# A helical minibinder against GlcNAc-PI de-N-acetylase

The target is a GlcNAc-PI de-N-acetylase from Candidatus Lloydbacteria, possibly a single domain of it.

Target sequence: MKILVVTAHPDDFETGMGGLALRLTQAGHTIISIVMTAGTDVKDTLVRIGESKSAHAFLGVIPVFAPFFIRQLWVNEDSRNTFRTMMEKISPNAVFAMWGMDIHQDHRAVSILTIEPCLQKGIHTELFAMEVCSRPGVPQSLGFAPTHYCDITGAAVATKREMLACHKSQGFDSIRVAHEEMERNRGTECGVRYAEAFVRLTRCGELHPELAKFLIPSPYKLPRMMGIDAKP

Starting binder: STKERLELIALFLQQLLDLLIEKPENKNEDQIIIILIVLAWALRKMAKGFSNDDDDDDEDDEDFRELFRIALKEIKEQ

Predicted starting complex, target first:
């Protein structure tokens, strides 16, 4: 399968799907990773591109960077047409997008631009949102309700940790600890030790057989609301 | 600034060159297509300053148009 992943900043890819990406590449699937911004200026961009390339190298993936600084992404007619053209030319079997309910403007912009063309007539691709959010605790309050999980227990989570460690300029702070806690919690939800969580956005049909091998459907009856079981 | 935007474009062109040099059996075709698409987008965004359309949030980059033309000419002449 050809899998397209579009992210806003360096480390978003590893955070959202580093473990799943390892399992997919080990199974012989192609991952195309696009990072839409890398830094706030040229010096910061050089540092963060280097870190991102080092992280992707654990998967044998060469990332593509777009020539924009952080906070320079806008949803307008030109950017929408650009992403539509990209989706048509690349024709991926699956797309992984940023979650749209986020306080960071780049996350929202990239999410909209990635998701919108996947819903057009004549485009047939699986579409998932990744759990990449600007702060721990905010994603759940903004309705990220997993439909599927990837078991990353063992080598996959270990590799994911090494990929994240490549981002030296971001420091080793509470955000990394929070990501580990999120993965452990998602593992508990689907009956494994560590998991990555996803929301399937495109439709209610059967999951593509090649993806179904890596994804655990949520064991919970889905509420009509995202993510919250307020009344059992 | 305009200078920083041109430097970012130069980094992007270097990314394209690196992929072209490492052309192992067309594995990079999709990546090259994506780079060309986002390059064209970035160049269109920069060229908007040349038309003087209402681009509200930016200090104008009227000199950007001239710097950009000079940079493209220099690249072309290599």

The 78-residue binder sits on the target through two helices. Helix 1 lies against target Val42, Thr45, Leu46 and the stretch from Val64 to Phe69. Helix 2 covers a hydrophobic patch around target Phe83, Met86 and Ile90, with salt bridges from binder Asp30 to target Lys2 and from binder Arg44 to target Asp78.

All structures and changes in binding come from computational predictions, not measurements. Each round mutates the parent, the best binder so far, and is compared with it.

## The rim and the helix 2 face

Round 1 tests p.Glu22Phe, at a glutamate that only grazes target Ile62. Predicted affinity holds steady, and the parent stays. The phenylalanine finds no lasting partner, suggesting that this position lies outside the useful interface.

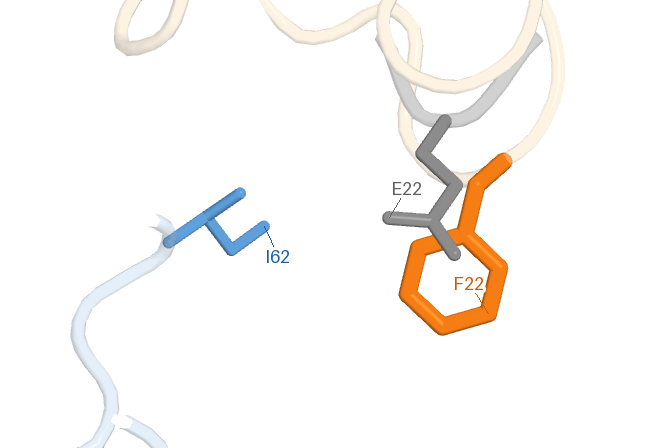
The p.Glu22Phe site near target Ile62, with the old side chain gray, the new one orange and target residues blue. Only one of the repeated predictions is pictured each time, with dashes for its possible hydrogen bonds; only those that persist from model to model count as bonds in the text.

Round 2 brings p.Trp41Phe/p.Ala42Lys. The tryptophan rests among target Met36, Phe68, Ser79, Thr82 and Phe83, and the alanine against Pro67 and Phe68. Predicted affinity falls, and the binder cannot be placed reliably. A smaller ring may underfill the pocket, or lysine may crowd a tight, nonpolar spot.

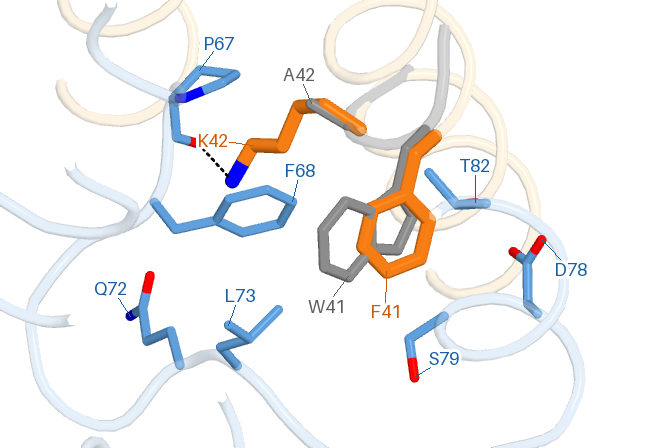
The p.Trp41Phe/p.Ala42Lys sites with target Pro67, Phe68, Ser79 and Thr82.

In round 3, p.Asp30Thr/p.Trp41Tyr changes the same tryptophan and the aspartate that pairs with target Lys2 beside Ile32 and Ile90. Predicted affinity falls steeply, with no dependable pose. The pocket may need tryptophan's broad ring, though neither replacement is tested alone.

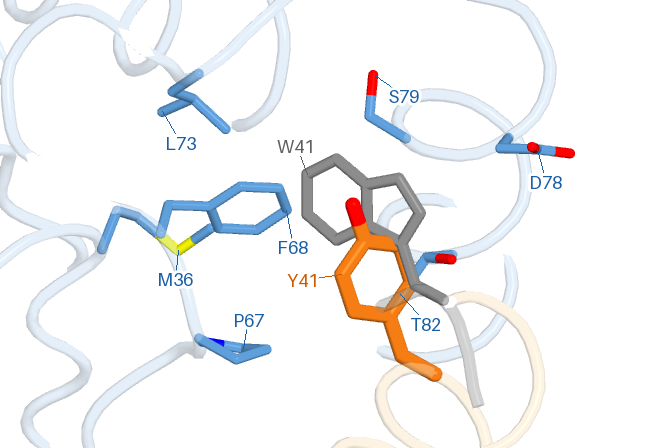
The p.Trp41Tyr site with target Met36, Phe68, Ser79 and Thr82.

## Along the target strand

Round 4's p.Gln15Ala trims a side chain that touches target Val64 and Phe65 and hydrogen-bonds to the Phe65 backbone. Predicted affinity is about the same, so the parent is kept. Alanine makes no steady contact and the binder shifts: the start of helix 1 loses contacts, while binder Asp63, Glu66 and Leu67 reach the target, perhaps compensating.

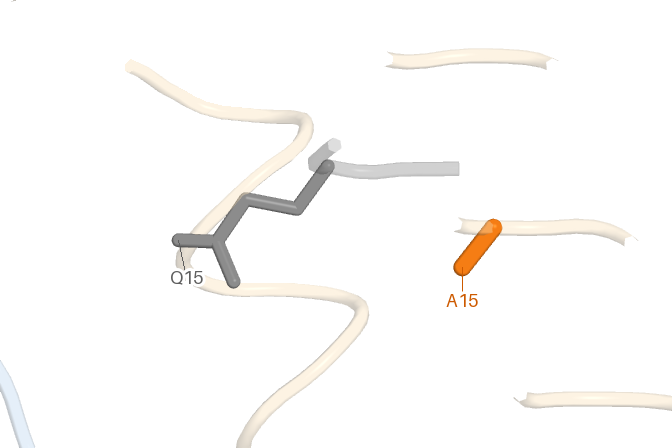
The p.Gln15Ala site, with the old binder laid onto the new pose and no target residue close enough to draw.

Round 5 combines p.Leu11Tyr/p.Gln31Gly/p.Ile37Thr. The leucine touches target Leu46, the glutamine meets Val64 and hydrogen-bonds to the Ile62 backbone, and the isoleucine touches Met86. The result is a fall in predicted affinity and an uncertain pose. Glycine may loosen helix 2 and threonine offers less hydrophobic surface, but the effects cannot be separated.

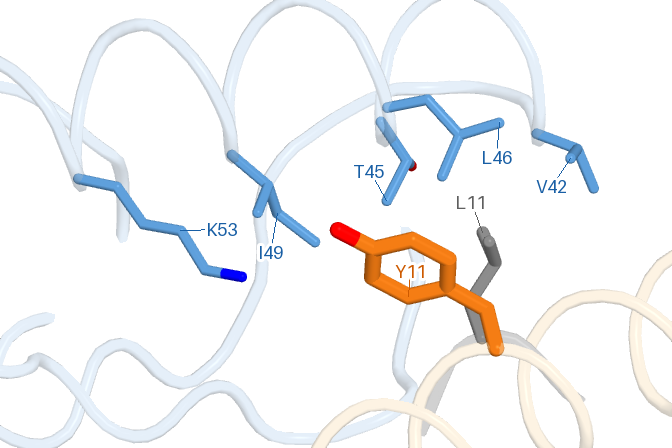
The p.Leu11Tyr site with target Thr45, Leu46 and Ile49.

## The hydrophobic patch under helix 2

Round 6 tries p.Ile34Tyr/p.Arg44Gln. Binder Ile34 nestles among target Ile34, Val64, Met86 and Ile90, while the arginine pairs with target Asp78 and hydrogen-bonds to Thr82. Predicted affinity falls sharply, and no trustworthy pose emerges. Tyrosine may be too bulky here, and glutamine cannot form the salt bridge.

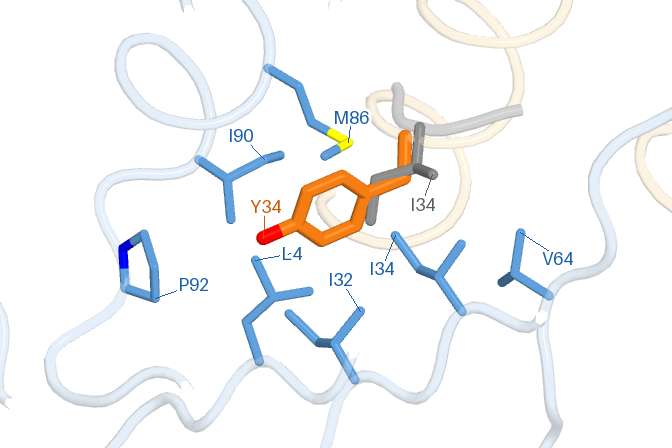
The p.Ile34Tyr site with target Ile34, Val64, Met86 and Ile90.

In round 7, p.Ile9Leu/p.Val38Phe changes two residues touching target Pro67, the valine also meeting Ala66. Predicted affinity rises, and this becomes the parent. Binder Leu9 only brushes the proline, whereas Phe38 reaches target Ile34, Met36, Ala66, Thr82, Phe83 and Met86. The ring probably fills space that valine leaves empty, though it is not tested alone.

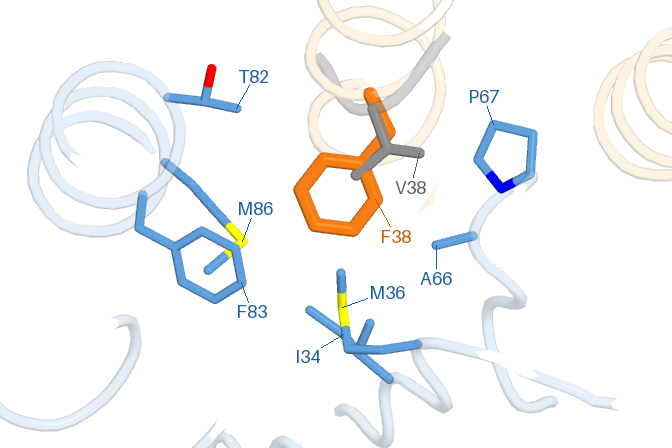
The p.Val38Phe site with target Ile34, Met36, Ala66, Phe83 and Met86.

Round 8, p.Leu11Glu/p.Asp30Asn/p.Phe38Trp, alters that ring along with the contact to target Leu46 and the salt bridge to target Lys2. Predicted affinity falls. Binder Glu11 has no steady partner, Asn30 hydrogen-bonds to the lysine, and Trp38 keeps the pocket contacts and adds target Pro67. Binder Gln15 and Ile35 lose target Val64, so the larger ring may nudge the helices; losing leucine's hydrophobic contact could also cost.

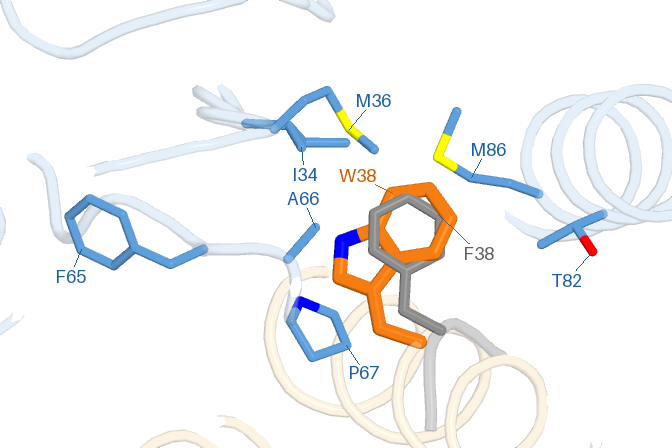
The p.Phe38Trp site with target Ile34, Met36, Pro67 and Met86.

## The loop and nearby helix positions

Round 9 makes p.Asn26Gln in a binder loop, at a residue with no lasting target contact. Predicted affinity rises, and the mutation is carried forward. The glutamine has no steady partner either. Binder Leu19 gains target Ile62 while Gln15 and Ile35 lose target Val64, which does not clearly explain the gain.

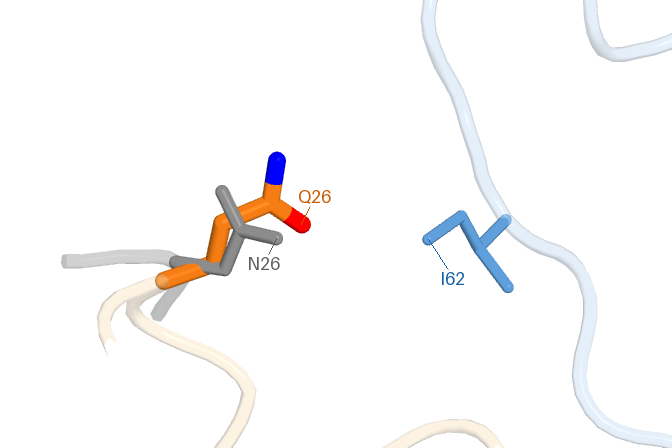
The p.Asn26Gln site near target Ile62.

Round 10 applies p.Gln15Ala/p.Ile34Val/p.Ala71Ile. The glutamine bonds to target Phe65, the isoleucine touches target Ile34, Met86 and Ile90, and the alanine has no steady contact. Here predicted affinity falls. Binder Val34 stays in its patch and Ile71 reaches target Phe65, but Ala15 loses contact and the pose shifts. As in round 4, the start of helix 1 loses contacts, suggesting that Gln15 helps position it.

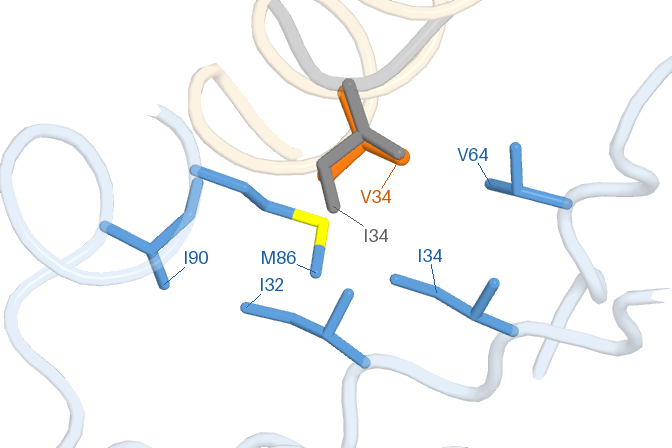
The p.Ile34Val site with target Ile34, Val64, Met86 and Ile90.

Round 11's p.Glu7Phe/p.Gln15Phe/p.Ile34Tyr puts rings in place of residues contacting target Val42, Phe65 and the Met86 patch, respectively. A large fall in predicted affinity follows, and the placement is unresolved. Crowding by binder Tyr34 would fit round 6 too, though the glutamine's hydrogen bond is also removed.

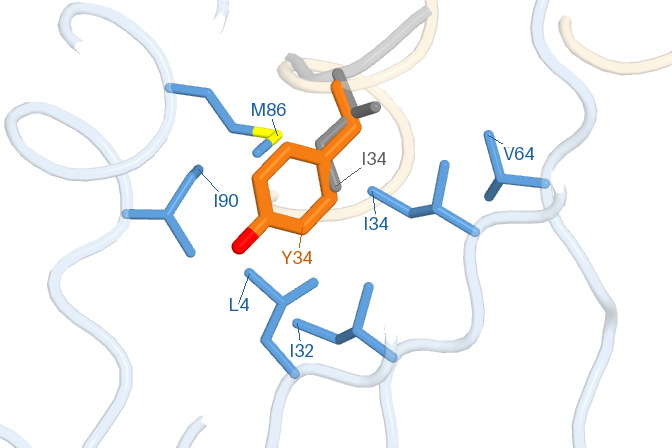
The p.Ile34Tyr site with target Ile32, Ile34, Met86 and Ile90.

## Around target Lys2 and Val42

In round 12, p.Asp30Lys reverses the charge that pairs with target Lys2. Predicted affinity hardly moves, and the parent stands. The new lysine still touches target Ile32 and Ile90 despite the like charge nearby. The salt bridge apparently contributes little, which points to the tryptophan mutation as the likelier cause in round 3.

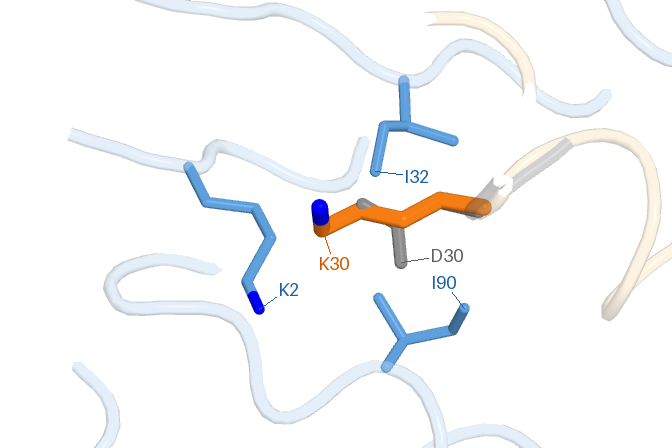
The p.Asp30Lys site with target Lys2, Ile32 and Ile90.

Round 13 introduces p.Glu7Tyr/p.Phe12Ile/p.Asp30Ser. The glutamate touches target Val42, the phenylalanine spans target Phe65 to Pro67, and the aspartate pairs with target Lys2. Predicted affinity rises, making this the parent. Binder Tyr7 spreads across target Val42, Thr45, Leu46 and Phe69, while Ile12 keeps only Pro67 and Ser30 only Ile32. Binder Leu11 gains target Ile49, and binder Asp18 forms a salt bridge with target Lys53. Tyrosine's wider coverage and a resettled helix 1 may both help.

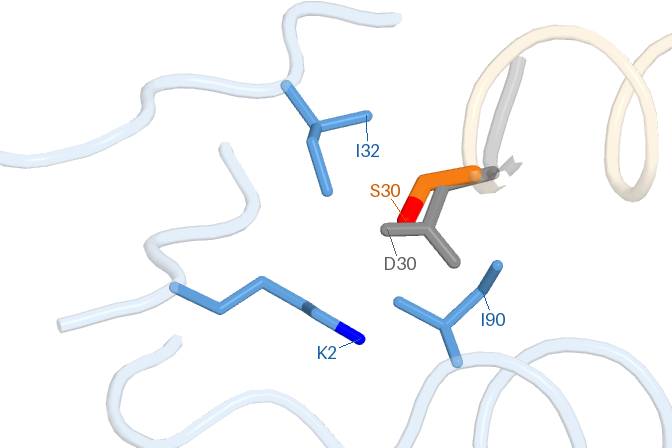
The p.Asp30Ser site with target Lys2, Ile32 and Ile90.

## Packing along both helices

Round 14 tests p.Leu8Met/p.Glu22Val/p.Ile34Val. The leucine lies against target Pro67, Phe68 and Phe69, the glutamate has no steady partner, and the isoleucine occupies the Met86 patch. Predicted affinity falls. Binder Met8 retains only the proline, Val22 makes no lasting contact, and Val34 keeps the same neighbours. Lost packing against the two phenylalanines, or a looser fit by valine, could be responsible.

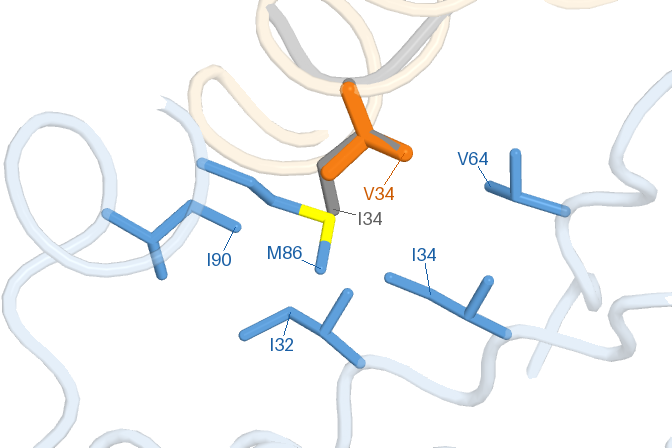
The p.Ile34Val site with target Ile34, Val64, Met86 and Ile90.

In round 15, p.Leu11Tyr/p.Ile35Val changes residues touching target Ile49 and Val64, respectively. Predicted affinity falls, although both contacts persist and the tyrosine adds target Phe65. The contacts offer no clear explanation.

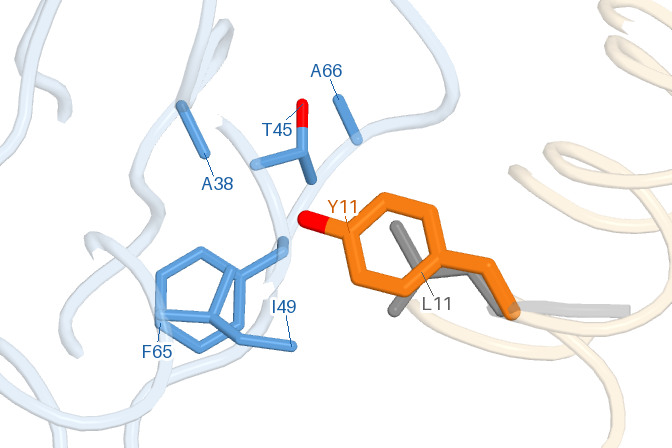
The p.Leu11Tyr site with target Thr45, Ile49 and Phe65.

Round 16, p.Tyr7Lys, replaces the ring covering target Val42, Thr45, Leu46 and Phe69. With this single mutation, predicted affinity falls. Lysine keeps only Val42, and binder Leu11 loses target Ile49. This largely nonpolar surface seems to suit a broad ring better than a slender, charged chain.

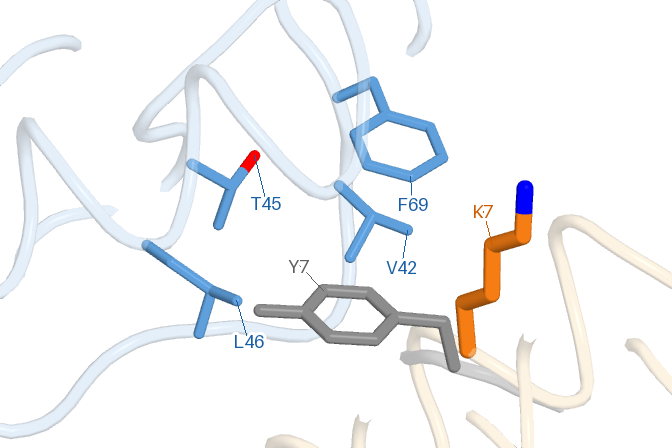
The p.Tyr7Lys site with target Val42, Thr45, Leu46 and Phe69.

Round 17 combines p.Gln14Glu/p.Gln15Val/p.Phe38Gly. Binder Gln14 has no steady contact, Gln15 bonds to target Phe65, and Phe38 touches target Ile34, Met86 and Val64 through Pro67. Predicted affinity falls heavily, leaving no reliable pose. Glycine probably empties the pocket and weakens the helix, though the other mutations may contribute.

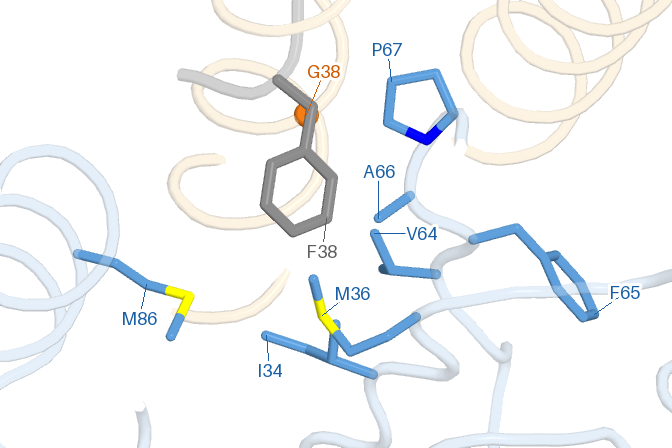
The p.Phe38Gly site with target Ile34, Val64, Ala66, Pro67 and Met86.

## The whole interface

The best design comes from round 13 and carries p.Glu7Tyr/p.Ile9Leu/p.Phe12Ile/p.Asn26Gln/p.Asp30Ser/p.Val38Phe. Its predicted affinity is far above that of the starting binder, and its interface is modelled with confidence.

Final binder: STKERLYLLALILQQLLDLLIEKPEQKNESQIIIILIFLAWALRKMAKGFSNDDDDDDEDDEDFRELFRIALKEIKEQ

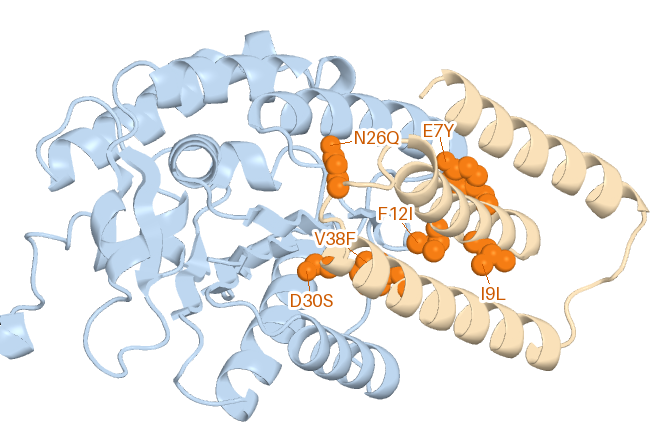
The final complex, with the target pale blue, the binder pale orange and side chains that differ from the start as orange spheres.

The predictions favor a hydrophobic helix 2 face, with binder Ile34 against target Met86 and Ile90, Phe38 between target Ala66 and Met86, and Trp41 between target Phe68 and Phe83. On helix 1, they favor tyrosine at position 7, over target Val42 and Phe69, and leucines at 8 and 11. The model retains polar links from binder Gln15 to the target Phe65 backbone, Asp18 to target Lys53 and Arg44 to target Asp78. Binder positions 22 and 30 appear tolerant, and glutamine is favored at 26 for unclear reasons.

The predictions argue against lysine at binder position 7. Less certainly, because these mutations come in combinations, they disfavor smaller rings at 41, tyrosine or valine at 34, glycine or tryptophan at 38, and tyrosine or glutamate at 11.